# Designing a minibinder against Nodulation protein L

A tryptophan, with its broad aromatic face, stands out among the glycine-rich loops and short strands of this site on Nodulation protein L from Bacteroidia. All structures and binding outcomes here come from computer prediction, not laboratory measurement.

Target: MEDIKQNNKFPEVTYDAFAPEFVNMRKEAAQLTLKFNTTGDISYLEELFERKFEDVQINPPFHCNYGGNKIQFGKKVFINFNCAFQPFGEIIIGDHAFIGPNVQMYTAIHPTDPVKRVEGESSCSKIEIGDNVWIGGGSVILPGVSIGEGCTIGAGSVVTRSIPPRSVAVGNPCRVIKTV

Starting binder: MTKEEMLNLLMADHKHYKQFVEEEKKDQIIPVPFEFNGKIIEVPITASMSVEEAEEKFKKGLNQ

Modelled complex:
């Protein structure tokens, strides 16, 4: 651990989203995900993430705006259709993860103060999904959240804070209802 | 989220579970958790259950 305190979120980090490498990464991600989504050919995603998958299934459509090391998958990961991952702040998914359809993961953070938002202030915070996690369809995972190993997240949940290992959690906001 | 939308998500999750669960665990009852209209619901499901039976159990859960 350790770990994330009572706030249960990873720290926010300011990035220059307009740096040439990020602009180029987004262009490549747009091209390669479009090819995957129109063909079903997983090799386009393997090219985007710069590695061969070890028993990873991703059902199209898959929406992701960065590749390379901005998102990492473990072994035996399943991602159902219509998921949207925005991994600017990095998304790490462990082994044997089970991601339902329409799951959204956002790492970008924009201020709620409209003056700061117009001034272009933004940051990001990473998401980590542990081993053997099942995320029910339609769930939303917010920036800076970790979901501990062995968790089940109920369908339609909005996960605003980190979830400790071996928990069953549901709802909006998502909260633990029991441990396993 | 509508009942129909939640049902579709639950059924997609169930179809995936049926596909990948180990043969010796097909009859194991698992509670599928979710919240709908402010209520916490756990629907008891097996992988061996027909798609039609699972759908009826999820519909019953959604109508609580």
């Amino acid at each position: 651990m350790e770990d994330i305190k009572q706030n249960n979120k990873f720290p926010e980090v300011t990035y220059d989203a307009f740096a040439p490498e990020f602009v180029n990464m987004r262009k490549e991600a747009a091209q390669l995900t479009l090819k995957f989504n129109t063909t079903g050919d997983i090799s386009y995603l393997e090219e985007l993430f710069e590695r061969k998958f070890e028993d990873v299934q991703i059902n199209p459509p898959f929406h992701c705006n960065y590749g390379g090391n901005k998102i990492q998958f473990g072994k035996k990961v399943f991602i159902n259709f219509n998921c949207a991952f925005q991994p600017f702040g990095e998304i790490i998914i462990g082994d044997h993860a089970f991601i339902g359809p329409n799951v959204q993961m956002y790492t970008a953070i924009h201020p709620t103060d409209p003056v700061k938002r117009v001034e272009g202030e933004s940051s990001c915070s990473k998401i980590e999904i542990g081993d053997n996690v099942w995320i029910g369809g339609g769930s939303v995972i917010l920036p800076g959240v970790s979901i501990g190993e062995g968790c089940t997240i109920g369908a339609g949940s909005v996960v605003t804070r980190s979830i400790p290992p071996r928990s069953v959690a549901v709802g909006n906001p998502c909260r633990v209802i029991k441990t396993v | 989220m509508t009942k129909e939308e939640m049902l579709n998500l639950l059924m997609a999750d169930h179809k995936h579970y049926k596909q990948f669960v180990e043969e010796e665990k097909k009859d194991q009852i698992i509670p599928v958790p979710f919240e709908f209209n402010g209520k916490i619901i756990e629907v008891p499901i097996t992988a061996s259950m027909s798609v039609e039976e699972a759908e009826e159990k999820f519909k019953k859960g959604l109508n609580q």

The binder's first helix lies along the target's loops, while two binder strands reach toward target V168, V170 and K178. Mutations are always in the 64-residue binder; residues numbered higher belong to the target.

## Round 1: E35F/N37D

On the first strand, E35 touches target G171, hydrogen-bonds to N172's backbone and forms a salt bridge with R175; loop residue N37 has no lasting contact. What does E35F/N37D do?

Predicted binding is stronger, and this becomes the working design. F35 lies against G171 and N172, while D37 stays free. The backbones of F35 and P33 now hydrogen-bond with target A155, which F34 also touches. Closer strand pairing probably outweighs the lost salt bridge, though neither mutation is tested alone.

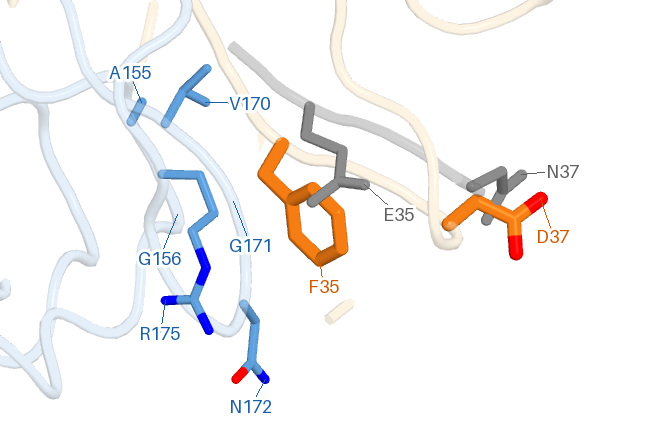
E35F/N37D near target A155, G171, N172 and R175, with old side chains gray, new ones orange and target residues blue. These views use one predicted model apiece and draw its polar contacts as dashes; some don't hold up in repeat predictions, and the text doesn't count them.

## Round 2: D13F/E42Q

Helix residue D13 hydrogen-bonds to target G137's backbone, and second-strand E42 touches I177 and pairs with K178. How does D13F/E42Q fare?

Predicted binding is far weaker, with no reliable placement of the binder. Phenylalanine cannot make aspartate's hydrogen bond and glutamine cannot form a salt bridge, so either loss could matter.

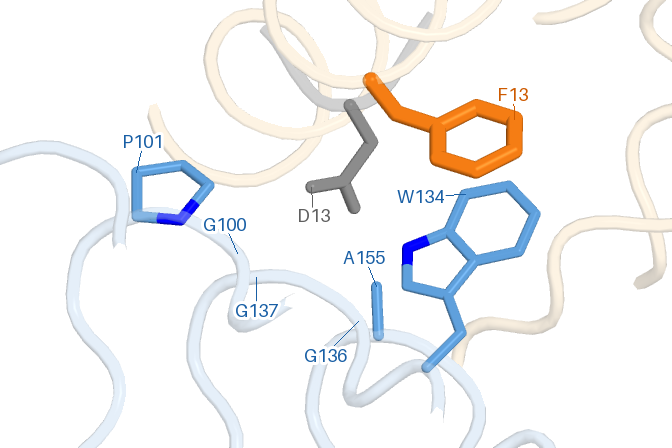
D13F, overlaid on the earlier design's pose, near target W134, G136 and G137.

## Round 3: L9I/P33Y

Helix residue L9 rests on target P101, N102 and G137; P33 nestles among T152, G154, V168 and V170. What follows from L9I/P33Y?

The result is much weaker predicted binding. I9 loses N102, and Y33 leaves T152 and G154, reaching I177 and hydrogen-bonding to K178. The helix loses contacts too, including D13's hydrogen bond, suggesting that the altered shapes unseat it.

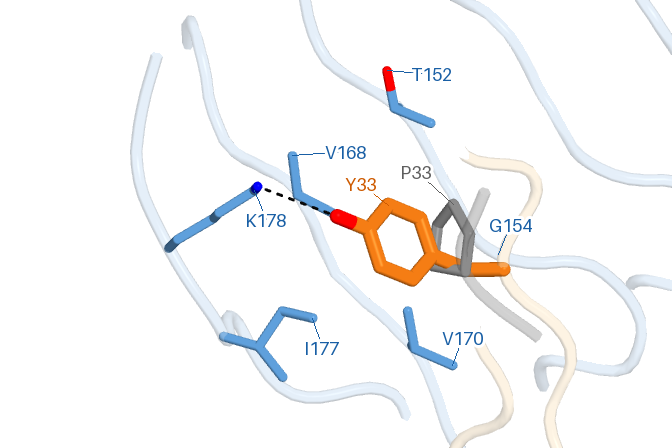
P33Y beside target T152, V168, V170 and K178.

## Round 4: L9K/A12E

Like L9, helix residue A12 touches target P101, and it also meets F81. What happens with L9K/A12E?

Predicted binding weakens sharply, and the arrangement of the complex is uncertain. Burying charges against these nonpolar rings is probably costly.

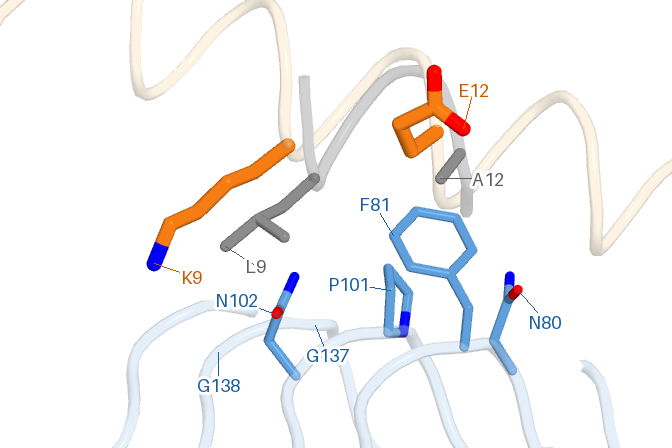
L9K/A12E near target F81, P101 and N102.

## Round 5: M6Q/P33I

M6, early in the helix, touches target A155, with which P33 shares a backbone hydrogen bond. Where does M6Q/P33I lead?

It leads to far weaker predicted binding and no trustworthy complex. Glutamine makes a nonpolar contact polar, and isoleucine may fit poorly where proline's compact ring sat.

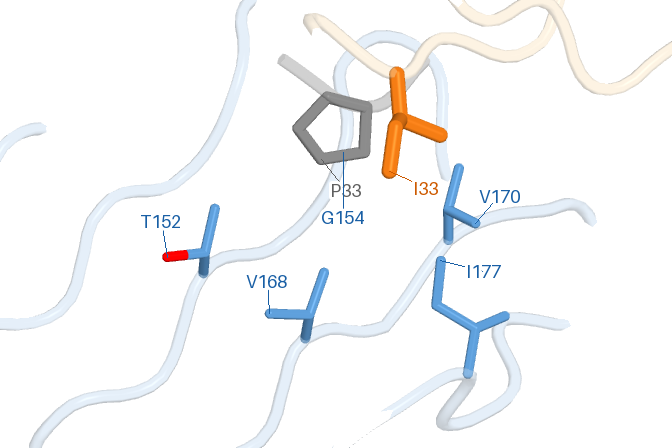
P33I near target T152, G154, V168 and V170.

## Round 6: D13N/I40E

D13 bonds to target G137, while second-strand I40 covers V170 and I177. What is the effect of D13N/I40E?

Binding is predicted to be much weaker, without a dependable pose. Uncharged asparagine may accept the hydrogen bond less well, and glutamate brings charge to a greasy patch.

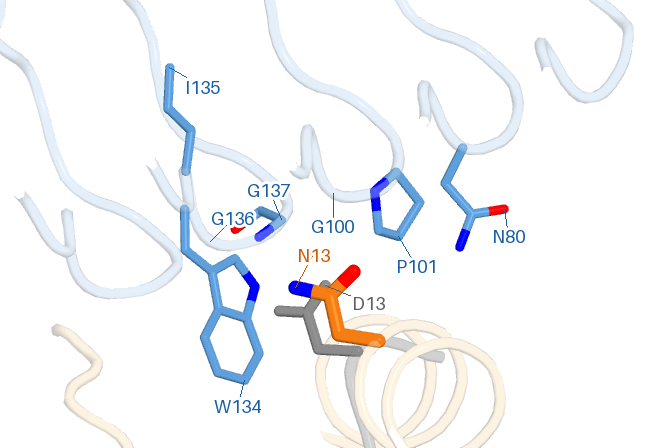
D13N near target W134, G136 and G137.

## Round 7: A12M/F34H

A12 sits against target F81 and P101, and first-strand F34 against A155. How does A12M/F34H compare?

Predicted binding is again far weaker, and the binder's position is unresolved. Methionine may crowd alanine's space, or polar histidine may suit A155 poorly.

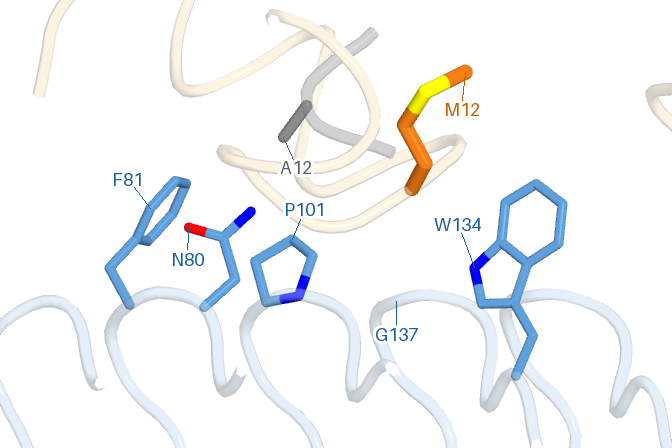
A12M, superimposed on the earlier design's pose, near target F81 and P101.

## Round 8: H14F/P31E

Helix residue H14 makes no consistent target contact, and first-strand P31 only grazes K178. What comes of H14F/P31E?

Stronger predicted binding makes this the working design. F14 has no regular target partner, and E31 still just brushes K178. The contacts do not explain the gain, though attraction between glutamate and lysine might contribute.

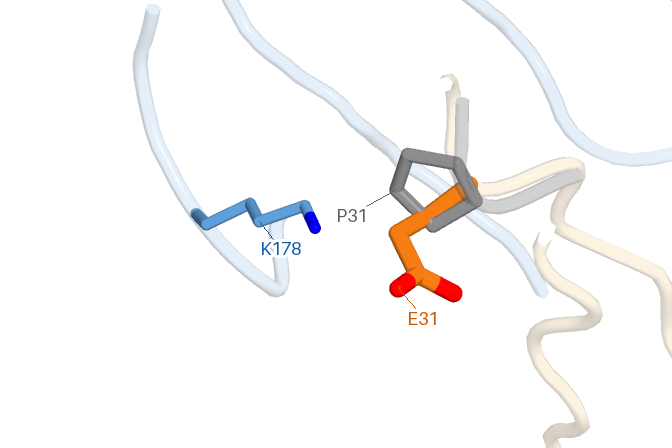
P31E beside target K178.

## Round 9: L9E/F35M

L9 meets target P101, N102 and G137; F35 covers G171 and N172 and pairs with A155's backbone. What does L9E/F35M change?

Predicted binding becomes much weaker. E9 hydrogen-bonds to N102 but leaves P101, and M35 trades N172 for V170. Both backbone bonds to A155 vanish, which the new polar contact apparently cannot offset.

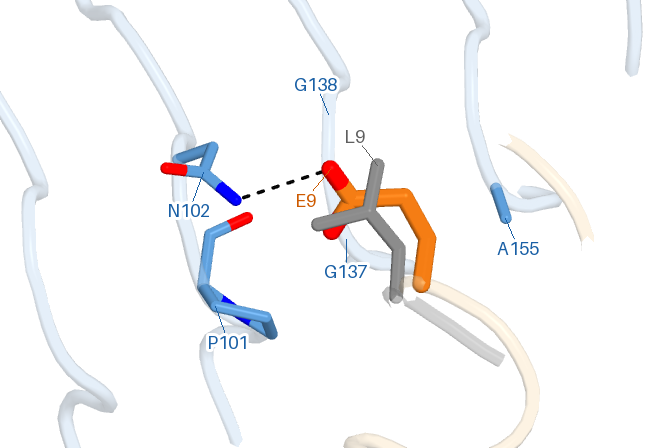
L9E near target P101, N102 and G137.

## Round 10: E31T/P33V

E31 skims target K178, and P33 occupies the patch around T152, G154, V168 and V170. How does E31T/P33V perform?

Predicted binding is weaker. T31 loses touch with the target; V33 keeps the A155 backbone bond but, within the patch, meets only V170. Binder I40 and E42 also leave I177, so looser strand packing is a plausible cause.

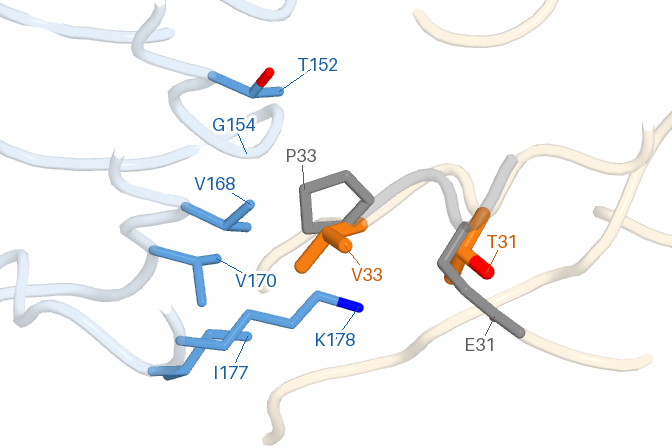
E31T/P33V near target V168, V170 and K178.

## Round 11: L9Y/D13F

L9 and D13 both meet target G137, and D13 now also touches G136. What happens with the aromatic pair L9Y/D13F?

Far weaker binding is predicted. Y9 keeps leucine's partners and adds G138, while F13 gives up the hydrogen bond for contact with F98 and W134. Binder Y17 and I30 lose W134, and A12 loses F81, suggesting that the added bulk displaces existing contacts.

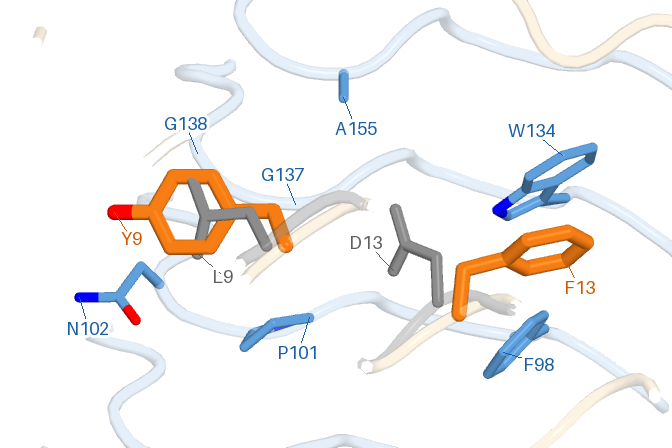
L9Y/D13F near target F98, P101, W134 and G137.

## Round 12: A12E/D13F

A12 faces target F81 and P101, beside D13's bond to G137. What if A12E/D13F moves the negative charge one position earlier?

Predicted binding is much weaker. E12 keeps alanine's partners without replacing the hydrogen bond, and F13 meets W134 as binder Y17 leaves it. The acid probably helps only where it can bond to the loop's backbone.

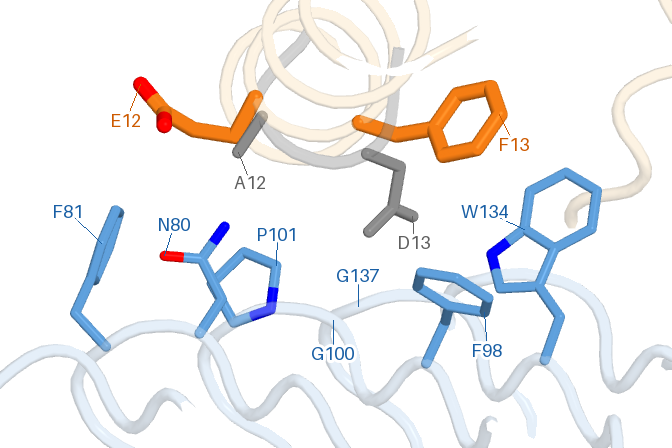
A12E/D13F near target F81, P101, W134 and G137.

## Round 13: H16L/F35H

Helix residue H16 lies against target F78 and F98, and F35 against G171 and N172. What does H16L/F35H bring?

It brings weaker predicted binding. L16 keeps both aromatic partners; H35 retains the A155 bond and adds one to G156's backbone, but loses N172. Reduced coverage of that loop, or loss of the ring at position 16, may be responsible.

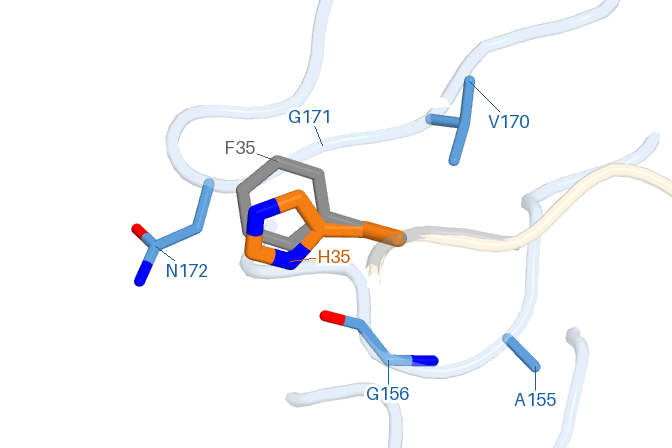
F35H near target A155, G156, G171 and N172.

## Round 14: D13V/F35L

D13 and F35 hydrogen-bond to the target backbone at G137 and A155, respectively. How does D13V/F35L turn out?

Predicted binding is far weaker, with no convincing docked arrangement. Valine's side chain cannot hydrogen-bond, and leucine lacks the flat face that likely suits G171.

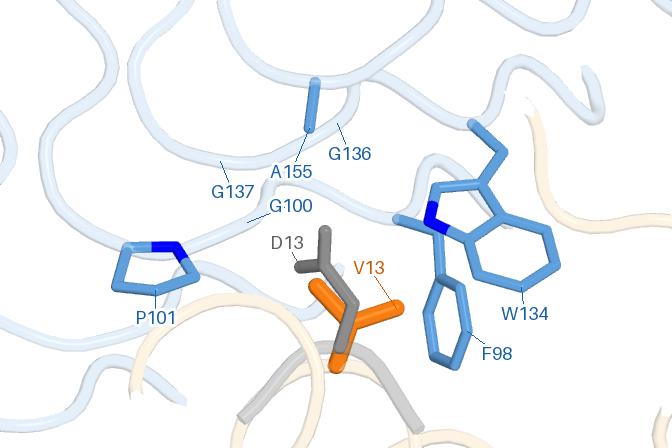
D13V near target W134, G136 and G137.

## Round 15: D13L/P33M

D13 contacts target G136 and G137, while P33 sits by V168 and V170. What results from D13L/P33M?

The binder cannot be placed reliably, and predicted binding is much weaker. Leucine removes the polar link, and flexible methionine probably cannot reproduce proline's fit.

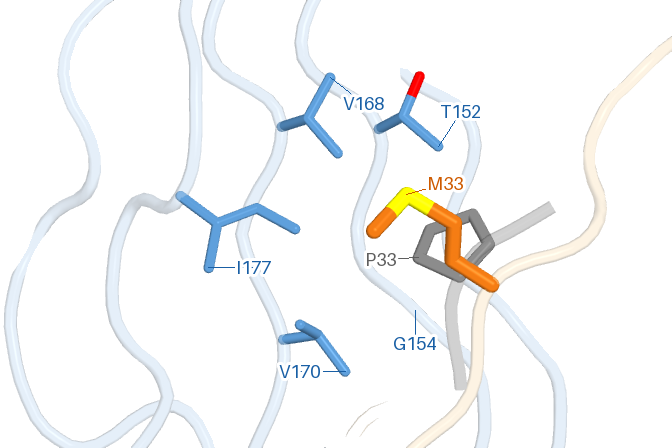
P33M near target T152, G154, V168 and V170.

## Round 16: I30G/E31M

First-strand I30 leans on target W134, and E31 lightly touches K178. What does I30G/E31M do?

Binding is predicted to be weaker. G30 loses W134, M31 still grazes K178, and binder I40 leaves I177. Glycine removes a hydrophobic contact and may loosen the strand, while methionine offers the lysine no opposite charge.

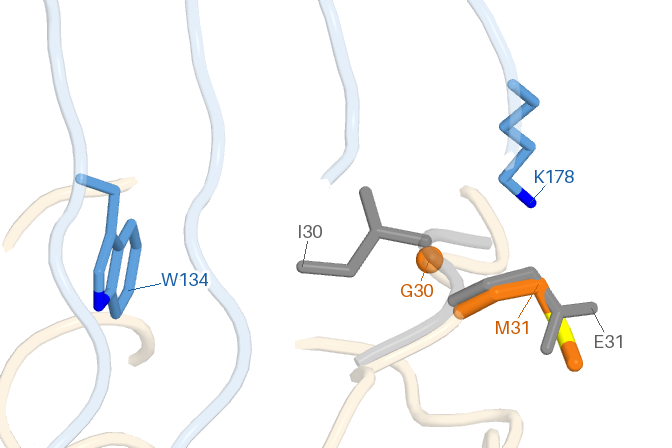
I30G/E31M near target W134 and K178.

## Round 17: F34T/F35M

F34 touches target A155, and F35 pairs with its backbone while covering G171 and N172. How does F34T/F35M fare?

Much weaker predicted binding follows. T34 hydrogen-bonds to A155's backbone, but M35 loses its own bond there and shifts toward V170, as in round 9. This repetition suggests that methionine supports the strand pairing poorly.

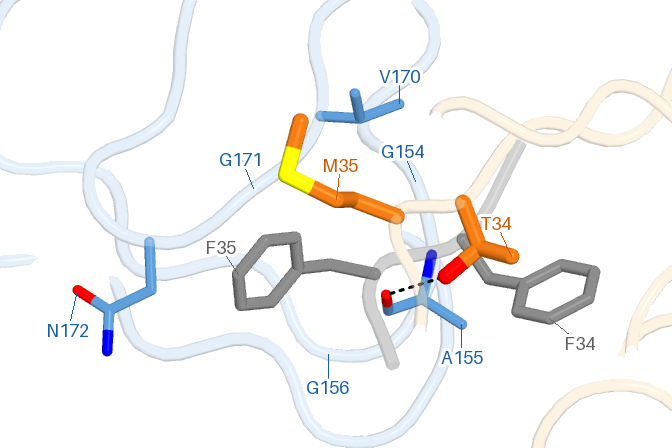
F34T/F35M near target A155, V170, G171 and N172.

## What this target wants

The best design, from round 8, carries H14F/P31E/E35F/N37D, and its predicted binding is far stronger than the starting binder's.

Final binder: MTKEEMLNLLMADFKHYKQFVEEEKKDQIIEVPFFFDGKIIEVPITASMSVEEAEEKFKKGLNQ

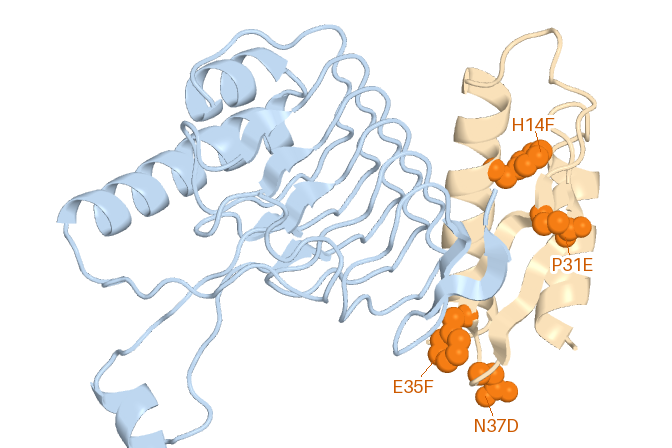
The final complex, with the target pale blue, the binder pale orange and side chains that differ from the start as orange spheres.

Because mutations came in pairs, preferences at single positions are inferences. On the helix, the predictions favor leucine at 9 against target P101, small alanine at 12 beside F81, and aspartate at 13 bonding to G137's backbone. Binder H16 meets the target's F78 and F98, while Y17 and I30 provide hydrophobic contact with W134.

On the strands, they favor compact proline at 33 and phenylalanine at 34 and 35, with positions 33 and 35 pairing with target A155's backbone. Hydrophobic I40 covers V170 and I177, and acidic E42 pairs with K178.

They disfavor charges at 9, 12 or 40, extra bulk at 12 or 33, and every replacement tried for D13 or F35. An added hydrogen bond or aromatic contact appears to be a poor trade when it disturbs the existing fit along the target's loops.